Nanobody design against photosystem reaction center subunit H from Thermoplasmata

The target was photosystem reaction center subunit H from Thermoplasmata, or possibly one domain of it.

Target sequence: MLEEVNNVIGLEVYTPDGMFLGQVDRVILDVPNKKVGGLFLEKASPVLVDEGVSINIPYSWVQSVGDIVILKHFPKRVSRDGRVDG

Starting nanobody (VHH) sequence: QVQLVESGGGLVQAGDSLRLSCAASGLIFRIRWMGWFRQAPGREREFVASIILKYGMTYGTDSVKGRFAISRDNAKNTMYLQMNSLKPEDTAVYYCAAIRINSSGEPKLYWGQGTQVTVSS

Co-folded model of the target and the binder:
């Protein structure tokens, strides 16, 4: 678990469409259930996310973790007010 | 600073092929991702294809899968979009895009000026 967490920090995250999203800055832990709850990206691609917006990706959205993180899905855009398009 | 220059656009007939080029210069060593977008008049700019530079993995939107292929020549720092079996609906200005991660970890988006592709029926 902790070893897995360290391996994820710094990995690049990509959408299913192959769009660069960002790098994992922190991992959100679900301590009672001894699992990863989410991935936190402090800075993200301006194609997908408004400037200055950080995102927390629920771990249920992760398709795979290896040399990169690939998501099952991601909205077309995430705006500053938290709105999700697409 | 990254500069992107597209070339290879033009007027062709339906069924023809074209190859677009995007030459990257400047601070290119931290480019992580490159892609092609297109925009027809009165429409939103839409994603076409991309390449993850470190792994050479490529993606294409559904409307171009099997017809367009993206590739990169690392020696020339140039990305290509091979467009086969062109249709009138592929008519658009095609833009090269790149995402560079700066020294503070912030992703920065760069665009080319665009190249016109016109497909007549």
């Amino acid at each position: 678990m902790l070893e897995e967490v360290n391996n994820v920090i710094g990995l690049e995250v990509y959408t299913p469409d192959g769009m660069f999203l960002g790098q994992v800055d922190r991992v959100i832990l679900d301590v009672p259930n001894k699992k990863v709850g989410g991935l936190f990206l402090e800075k993200a691609s301006p194609v997908l996310v408004d400037e200055g917006v950080s995102i927390n990706i629920p771990y249920s959205w992760v398709q795979s973790v290896g040399d990169i993180v690939i998501l099952k899905h991601f909205p077309k855009r995430v705006s500053r007010d938290g709105r999700v398009d697409g | 600073q990254v500069q992107l220059v597209e070339s290879g656009g033009g007027l062709v007939q339906a069924g023809d092929s074209l190859r677009l080029s995007c030459a990257a210069s400047g601070l290119i060593f931290r480019i992580r991702w490159m892609g092609w977008f297109r925009q027809a008049p009165g429409r939103e700019r839409e994603f076409v294809a991309s390449i993850i530079l470190k792994y050479g993995m490529t993606y294409g939107t559904d409307s171009v899968k099997g017809r367009f292929a993206i590739s990169r020549d690392n020696a020339k720092n140039t990305m290509y979009l091979q467009m086969n079996s062109l249709k009138p609906e592929d008519t658009a200005v095609y833009y090269c895009a790149a995402i560079r991660i700066n020294s503070s970890g912030e992703p920065k988006l760069y665009w080319g000026q665009g190249t016109q592709v016109t497909v007549s029926s």

The site combined target strand residues, including E12, Y14 and Q23, with loops spanning P16 to F20, K43 to V47, and D67 to I68. Numbering runs sequentially along each chain, with no antibody scheme. All structures and binding effects here were model predictions, not experimental findings. Each variant was built from and compared with the best design so far, called the template.

The first variant changed binder Y to T at position 59 and S to T at position 104. Y59, in CDR2, had rested against target D17 and G18, while S104, in CDR3, had made a backbone hydrogen bond to target K43. The pair appeared detrimental to predicted binding. No reliable bound structure emerged. Threonine may have been too short to replace the ring, but the two effects could not be separated.

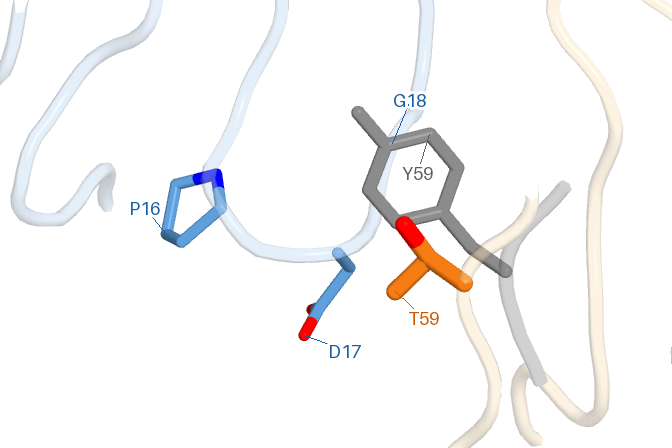
Y to T at binder position 59 beside target P16, D17 and G18, with the old side chain gray, the new one orange and target residues blue. Throughout, dashed lines are the polar contacts of just the one model drawn; the text counts only contacts that most of the models share.

Next came G to R at binder position 105, in CDR3, where glycine had only grazed target Q23 and K43. Binding was expected to increase relative to the template. R105 formed a salt bridge with target D25, probably because its long, positive side chain could reach an acid that glycine could not. This variant became the template.

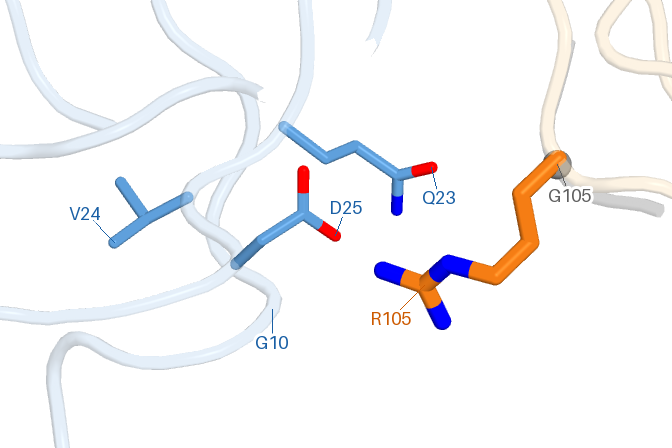
G to R at binder position 105, with target G10, Q23, V24 and D25.

Another variant substituted W to Y at binder position 33, in CDR1. W33 had lain against target Y14, M19 and F20 and hydrogen bonded to the G18 backbone. The predicted consequence was greatly weakened binding, and the binder could not be placed with confidence. Tyrosine, though aromatic, probably could not reproduce both the broad surface of the indole and the position of its hydrogen bond donor.

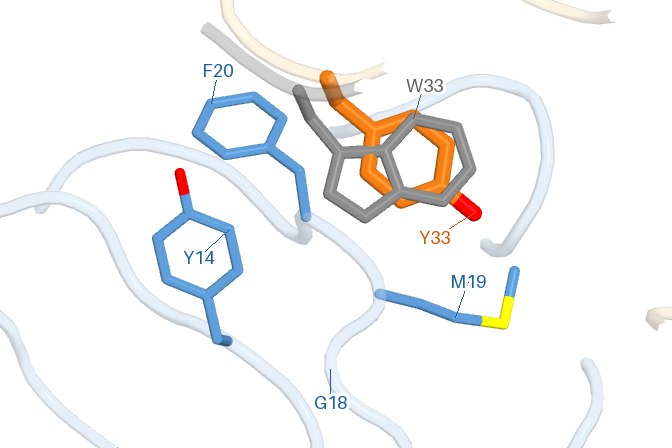
W to Y at binder position 33, with target Y14, G18, M19 and F20.

The neighboring substitution was R to A at binder position 32. R32 had leaned on target E12 and formed a salt bridge with it. With alanine, the modelled hold on the target loosened sharply, leaving no dependable pose. A likely reason was that, in this template, E12 lost its positive partner and nothing compensated.

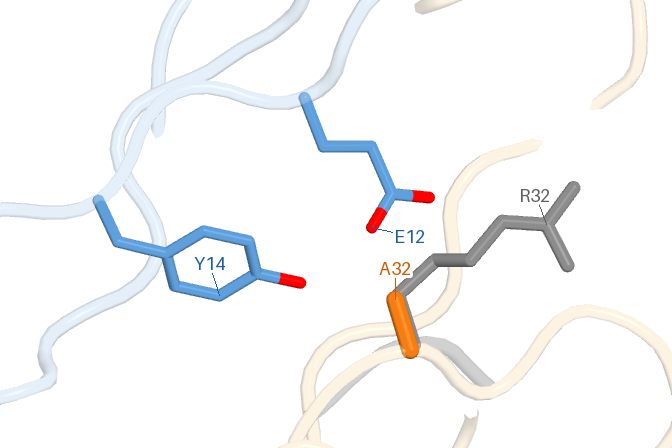
R to A at binder position 32, laid onto the earlier design's pose, with target E12 and Y14.

In the binder's CDR2, Y to D at position 55 was combined with Y to M at position 59. Y55 had contacted target D67 and I68, hydrogen bonding to D67, and Y59 had covered target D17 and G18. Together they appeared highly detrimental to predicted binding. The complex was too uncertain to read contacts from. An aspartate near D67 could have been repelled, though losing the ring at 59 may also have mattered.

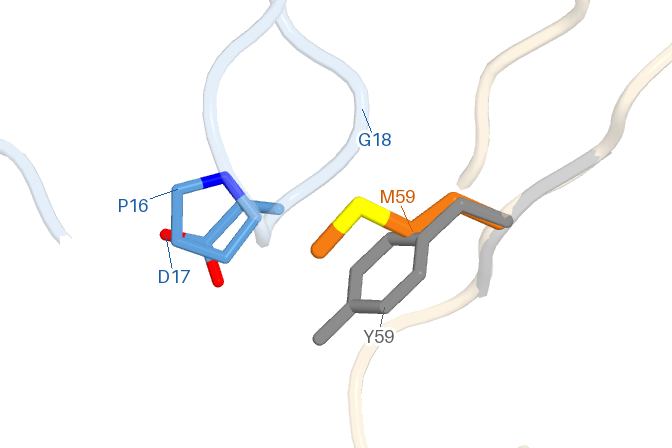
Y to M at binder position 59, laid onto the earlier design's pose, with target P16, D17 and G18.

A single CDR3 substitution, L to E at binder position 109, replaced a leucine that had sat against target P46 and V47. Binding was expected to decrease relative to the template. E109 kept P46 but lost V47, and binder I101 lost contact with target Q23. In this setting, a charged side chain seemed a poorer cover for the nonpolar patch.

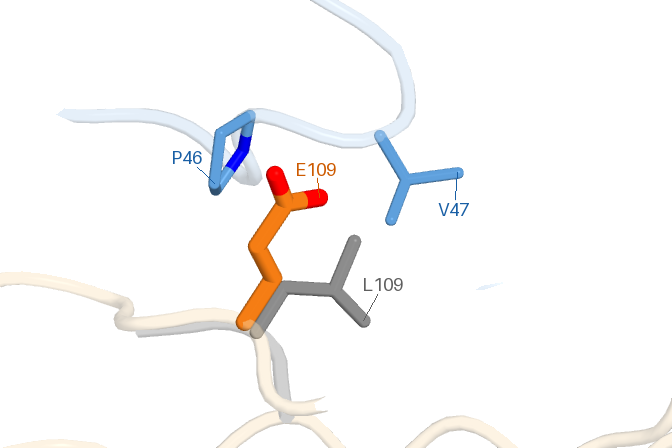
L to E at binder position 109, with target P46 and V47.

The next variant paired I to P at binder position 52 with I to M at position 99. I52, in CDR2, had touched target Y14, and I99, in CDR3, target F20. The computed consequence was much weaker binding, with no trustworthy docking. Proline may have distorted the CDR2 backbone, or flexible methionine may have fitted F20 less well.

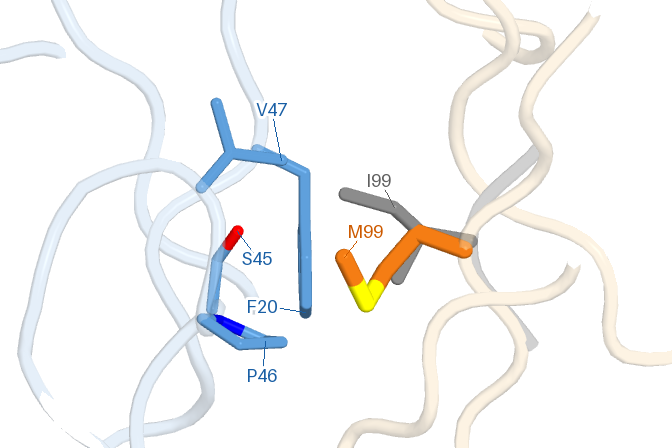
I to M at binder position 99, with target F20, S45, P46 and V47.

P to L at binder position 107 altered a CDR3 residue that had nestled among target F20, K43, A44 and S45. With leucine, the predicted hold loosened, and the binder's placement became uncertain. Branched leucine may have been the wrong shape for this surface, although no contacts were available to confirm that.

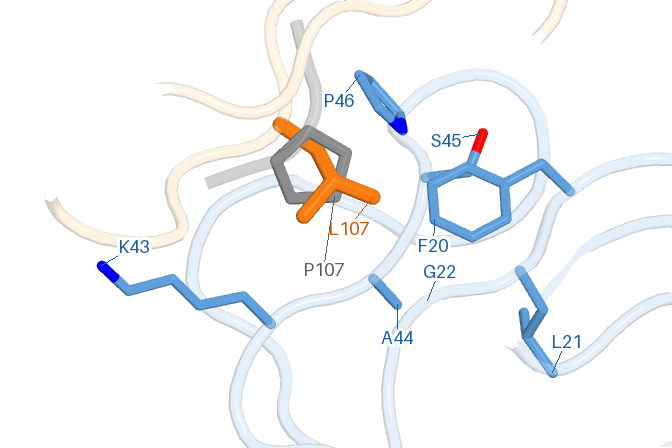
P to L at binder position 107, with target F20, L21, G22 and K43 to P46.

S to R at binder position 104 replaced the serine that had made a backbone hydrogen bond to target K43. It appeared inconsequential for predicted binding. R104 only brushed K43, while binder E106 gained a salt bridge with that lysine. One polar contact may have offset the other, and the template stayed as it was.

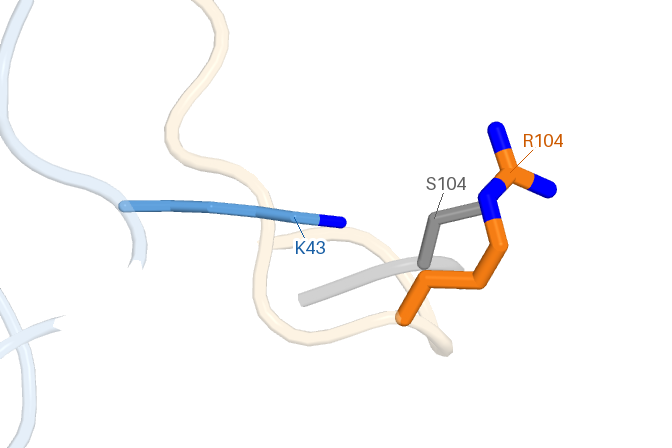
S to R at binder position 104, with target K43.

Back in the binder's CDR2, I to W at position 52 came with K to R at position 54. I52 had rested on target Y14, and K54 had scarcely reached target D67. Binding was expected to fall far below that of the template, and no convincing complex was obtained. Tryptophan may have crowded Y14, but the arginine's share in the loss was unknown.

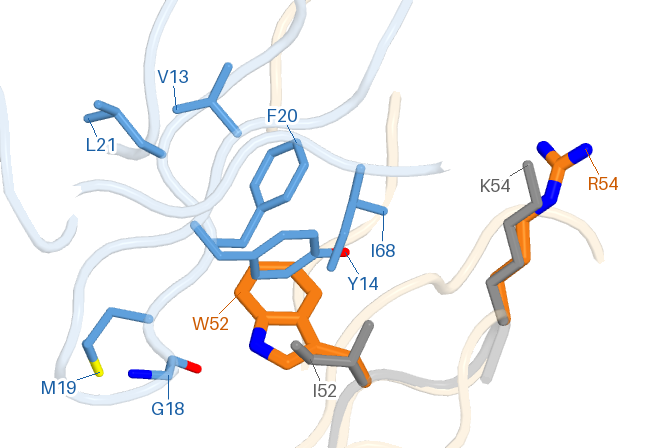
I to W at binder position 52 and K to R at 54, laid onto the earlier design's pose, with target V13, Y14, G18 to L21 and I68.

Y to W at binder position 59 was then combined with P to A at position 107. Y59 had lain over target D17 and G18, and P107 against target F20 and K43 to S45. The predicted consequence was severely weakened binding, without a well-defined pose. Extra bulk at 59 and reduced contact surface at 107 were both plausible causes.

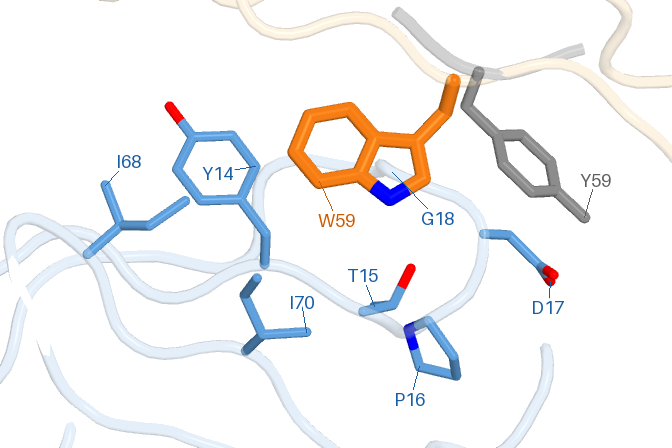
Y to W at binder position 59, with target Y14 to G18, I68 and I70.

Another pair was Y to F at binder position 59 and R to T at position 105. Y59 had contacted target D17 and G18, and R105 had paired with target D25. With these substitutions, the modelled hold loosened. F59 retained both contacts, whereas T105 lost the salt bridge and merely skimmed target Q23. That pointed toward position 105, though a cost from removing the tyrosine hydroxyl was not excluded.

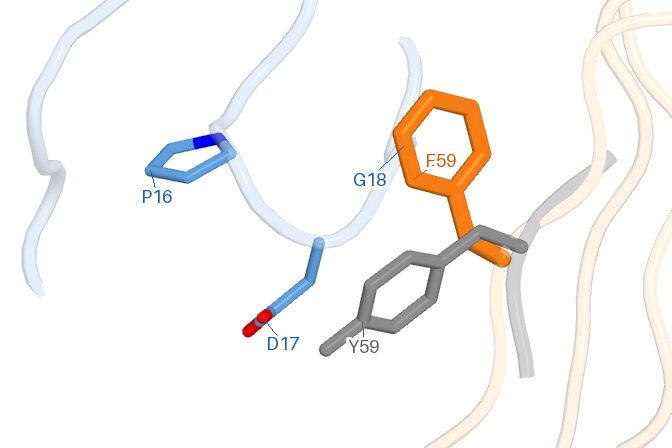
Y to F at binder position 59, with target P16, D17 and G18.

R to L at binder position 105 changed only the partner of target D25. It appeared strongly detrimental to predicted binding and gave no credible pose. Leucine could not form the salt bridge, but neither could the original glycine, so a nonpolar side chain beside this polar patch may have carried a further cost.

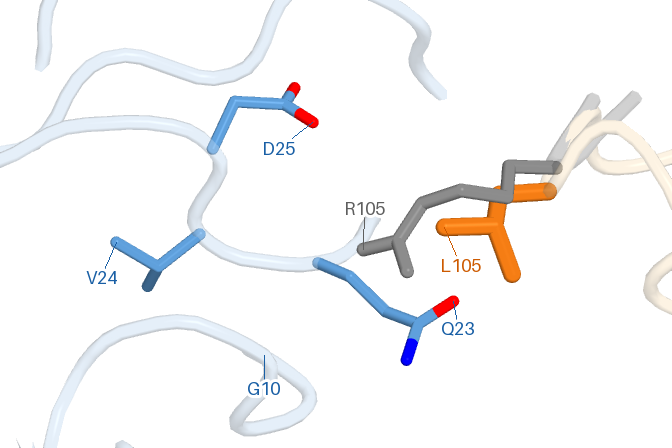
R to L at binder position 105, with target G10, Q23, V24 and D25.

Within the binder's CDR3, P to W at position 107 was paired with L to E at position 109. P107 had touched target F20 and K43 to S45, and L109 target P46 and V47. Binding was expected to rise far above that of the template, and this variant replaced it. W107 kept the proline's contacts, extended to target G22 and Q23, and made a backbone hydrogen bond to K43, while E109 hydrogen bonded to S45.

Elsewhere, binder K54 gained a salt bridge with target D67, binder I101 reached target E12, and binder W111 met V47. Binder S104 and E106 let go of K43. Because E109 alone had been unfavorable, the broad, flat indole probably drove the gain, although W107 was never tried by itself and the two may have cooperated.

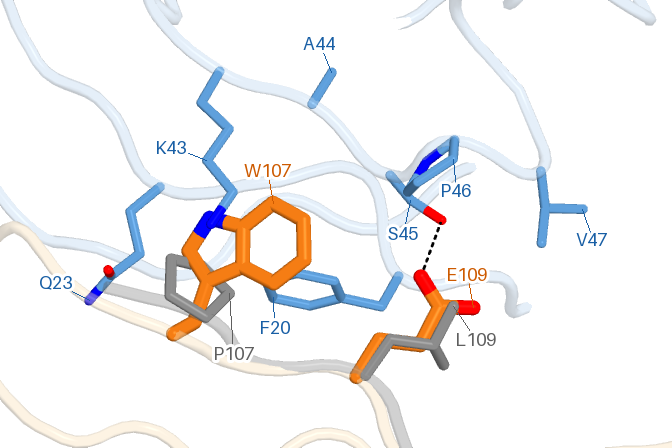
P to W at binder position 107 and L to E at 109, with the old binder laid onto the new pose, beside target F20, Q23 and K43 to V47.

On this template, binder I to L at position 52 accompanied Y to L at position 59. The old residues had touched target Y14 and target D17 and G18, respectively. The computed consequence was markedly weakened binding. Both leucines kept those contacts, binder F47 gained D17 and G18, and binder I101 lost target F20. These modest shifts did not explain so large a drop.

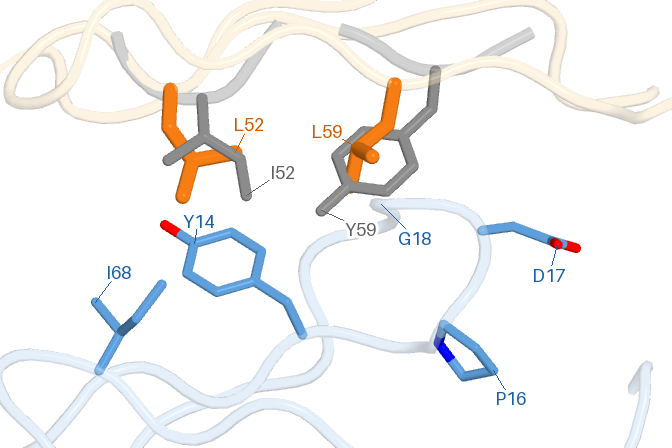
Y to L at binder position 59 and I to L at 52, with target Y14, P16, D17, G18 and I68.

R to A at binder position 32 was also combined with Y to T at position 55. R32 had formed a salt bridge with target E12, and Y55 had touched target I68 and hydrogen bonded to D67. With this pair, the predicted hold tightened, and the variant became the template. A32 hardly touched E12 or Y14, T55 kept I68, and binder M57 gained target I70. Binder K54 switched its salt bridge from D67 to E12. That replacement partner may explain why alanine was tolerated here but not earlier, though neither substitution could be credited alone.

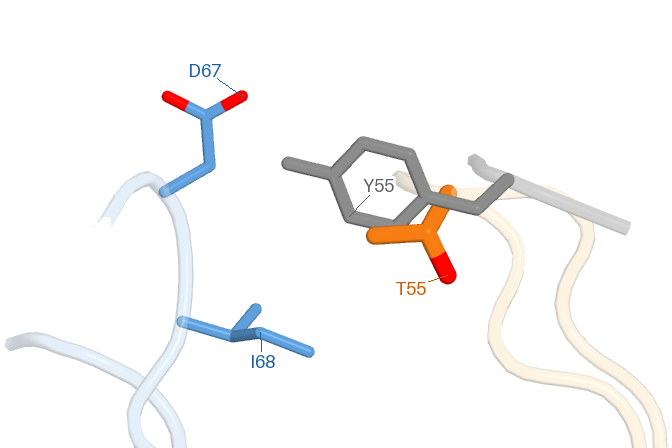
Y to T at binder position 55, with target D67 and I68.

This last template was the best design overall, with a confidently modelled interface and predicted binding far stronger than at the start. It carried A32, T55, R105, W107 and E109.

Final sequence: QVQLVESGGGLVQAGDSLRLSCAASGLIFRIAWMGWFRQAPGREREFVASIILKTGMTYGTDSVKGRFAISRDNAKNTMYLQMNSLKPEDTAVYYCAAIRINSSREWKEYWGQGTQVTVSS

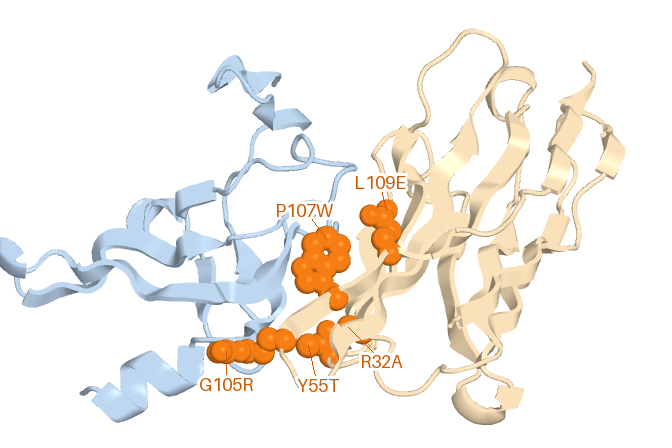
The final complex, with the target pale blue, the binder pale orange and side chains that differ from the start shown as orange spheres.

The predictions favored a binder that covered target Y14, M19 and F20 with tryptophan at position 33 and spanned target F20, G22, Q23 and K43 to S45 with tryptophan at 107, accompanied by E109 beside target P46. Binder F37, F47, I99 and W111 added nonpolar contacts around target M19, F20 and V47. Isoleucine at 52 and tyrosine at 59 were best retained, although their replacements were only tried in pairs. Target E12 appeared to need a positive partner, either binder R32 or K54, the latter alongside the small A32 and T55. Arginine was preferred at 105, though its bridge to target D25 was not among the final contacts.

The predictions disfavored tyrosine at binder position 33, leucine at 105 or 107, and possibly an acid at 55 near target D67. Alanine at 32 and glutamate at 109 were each unfavorable alone and succeeded only in combination with other substitutions.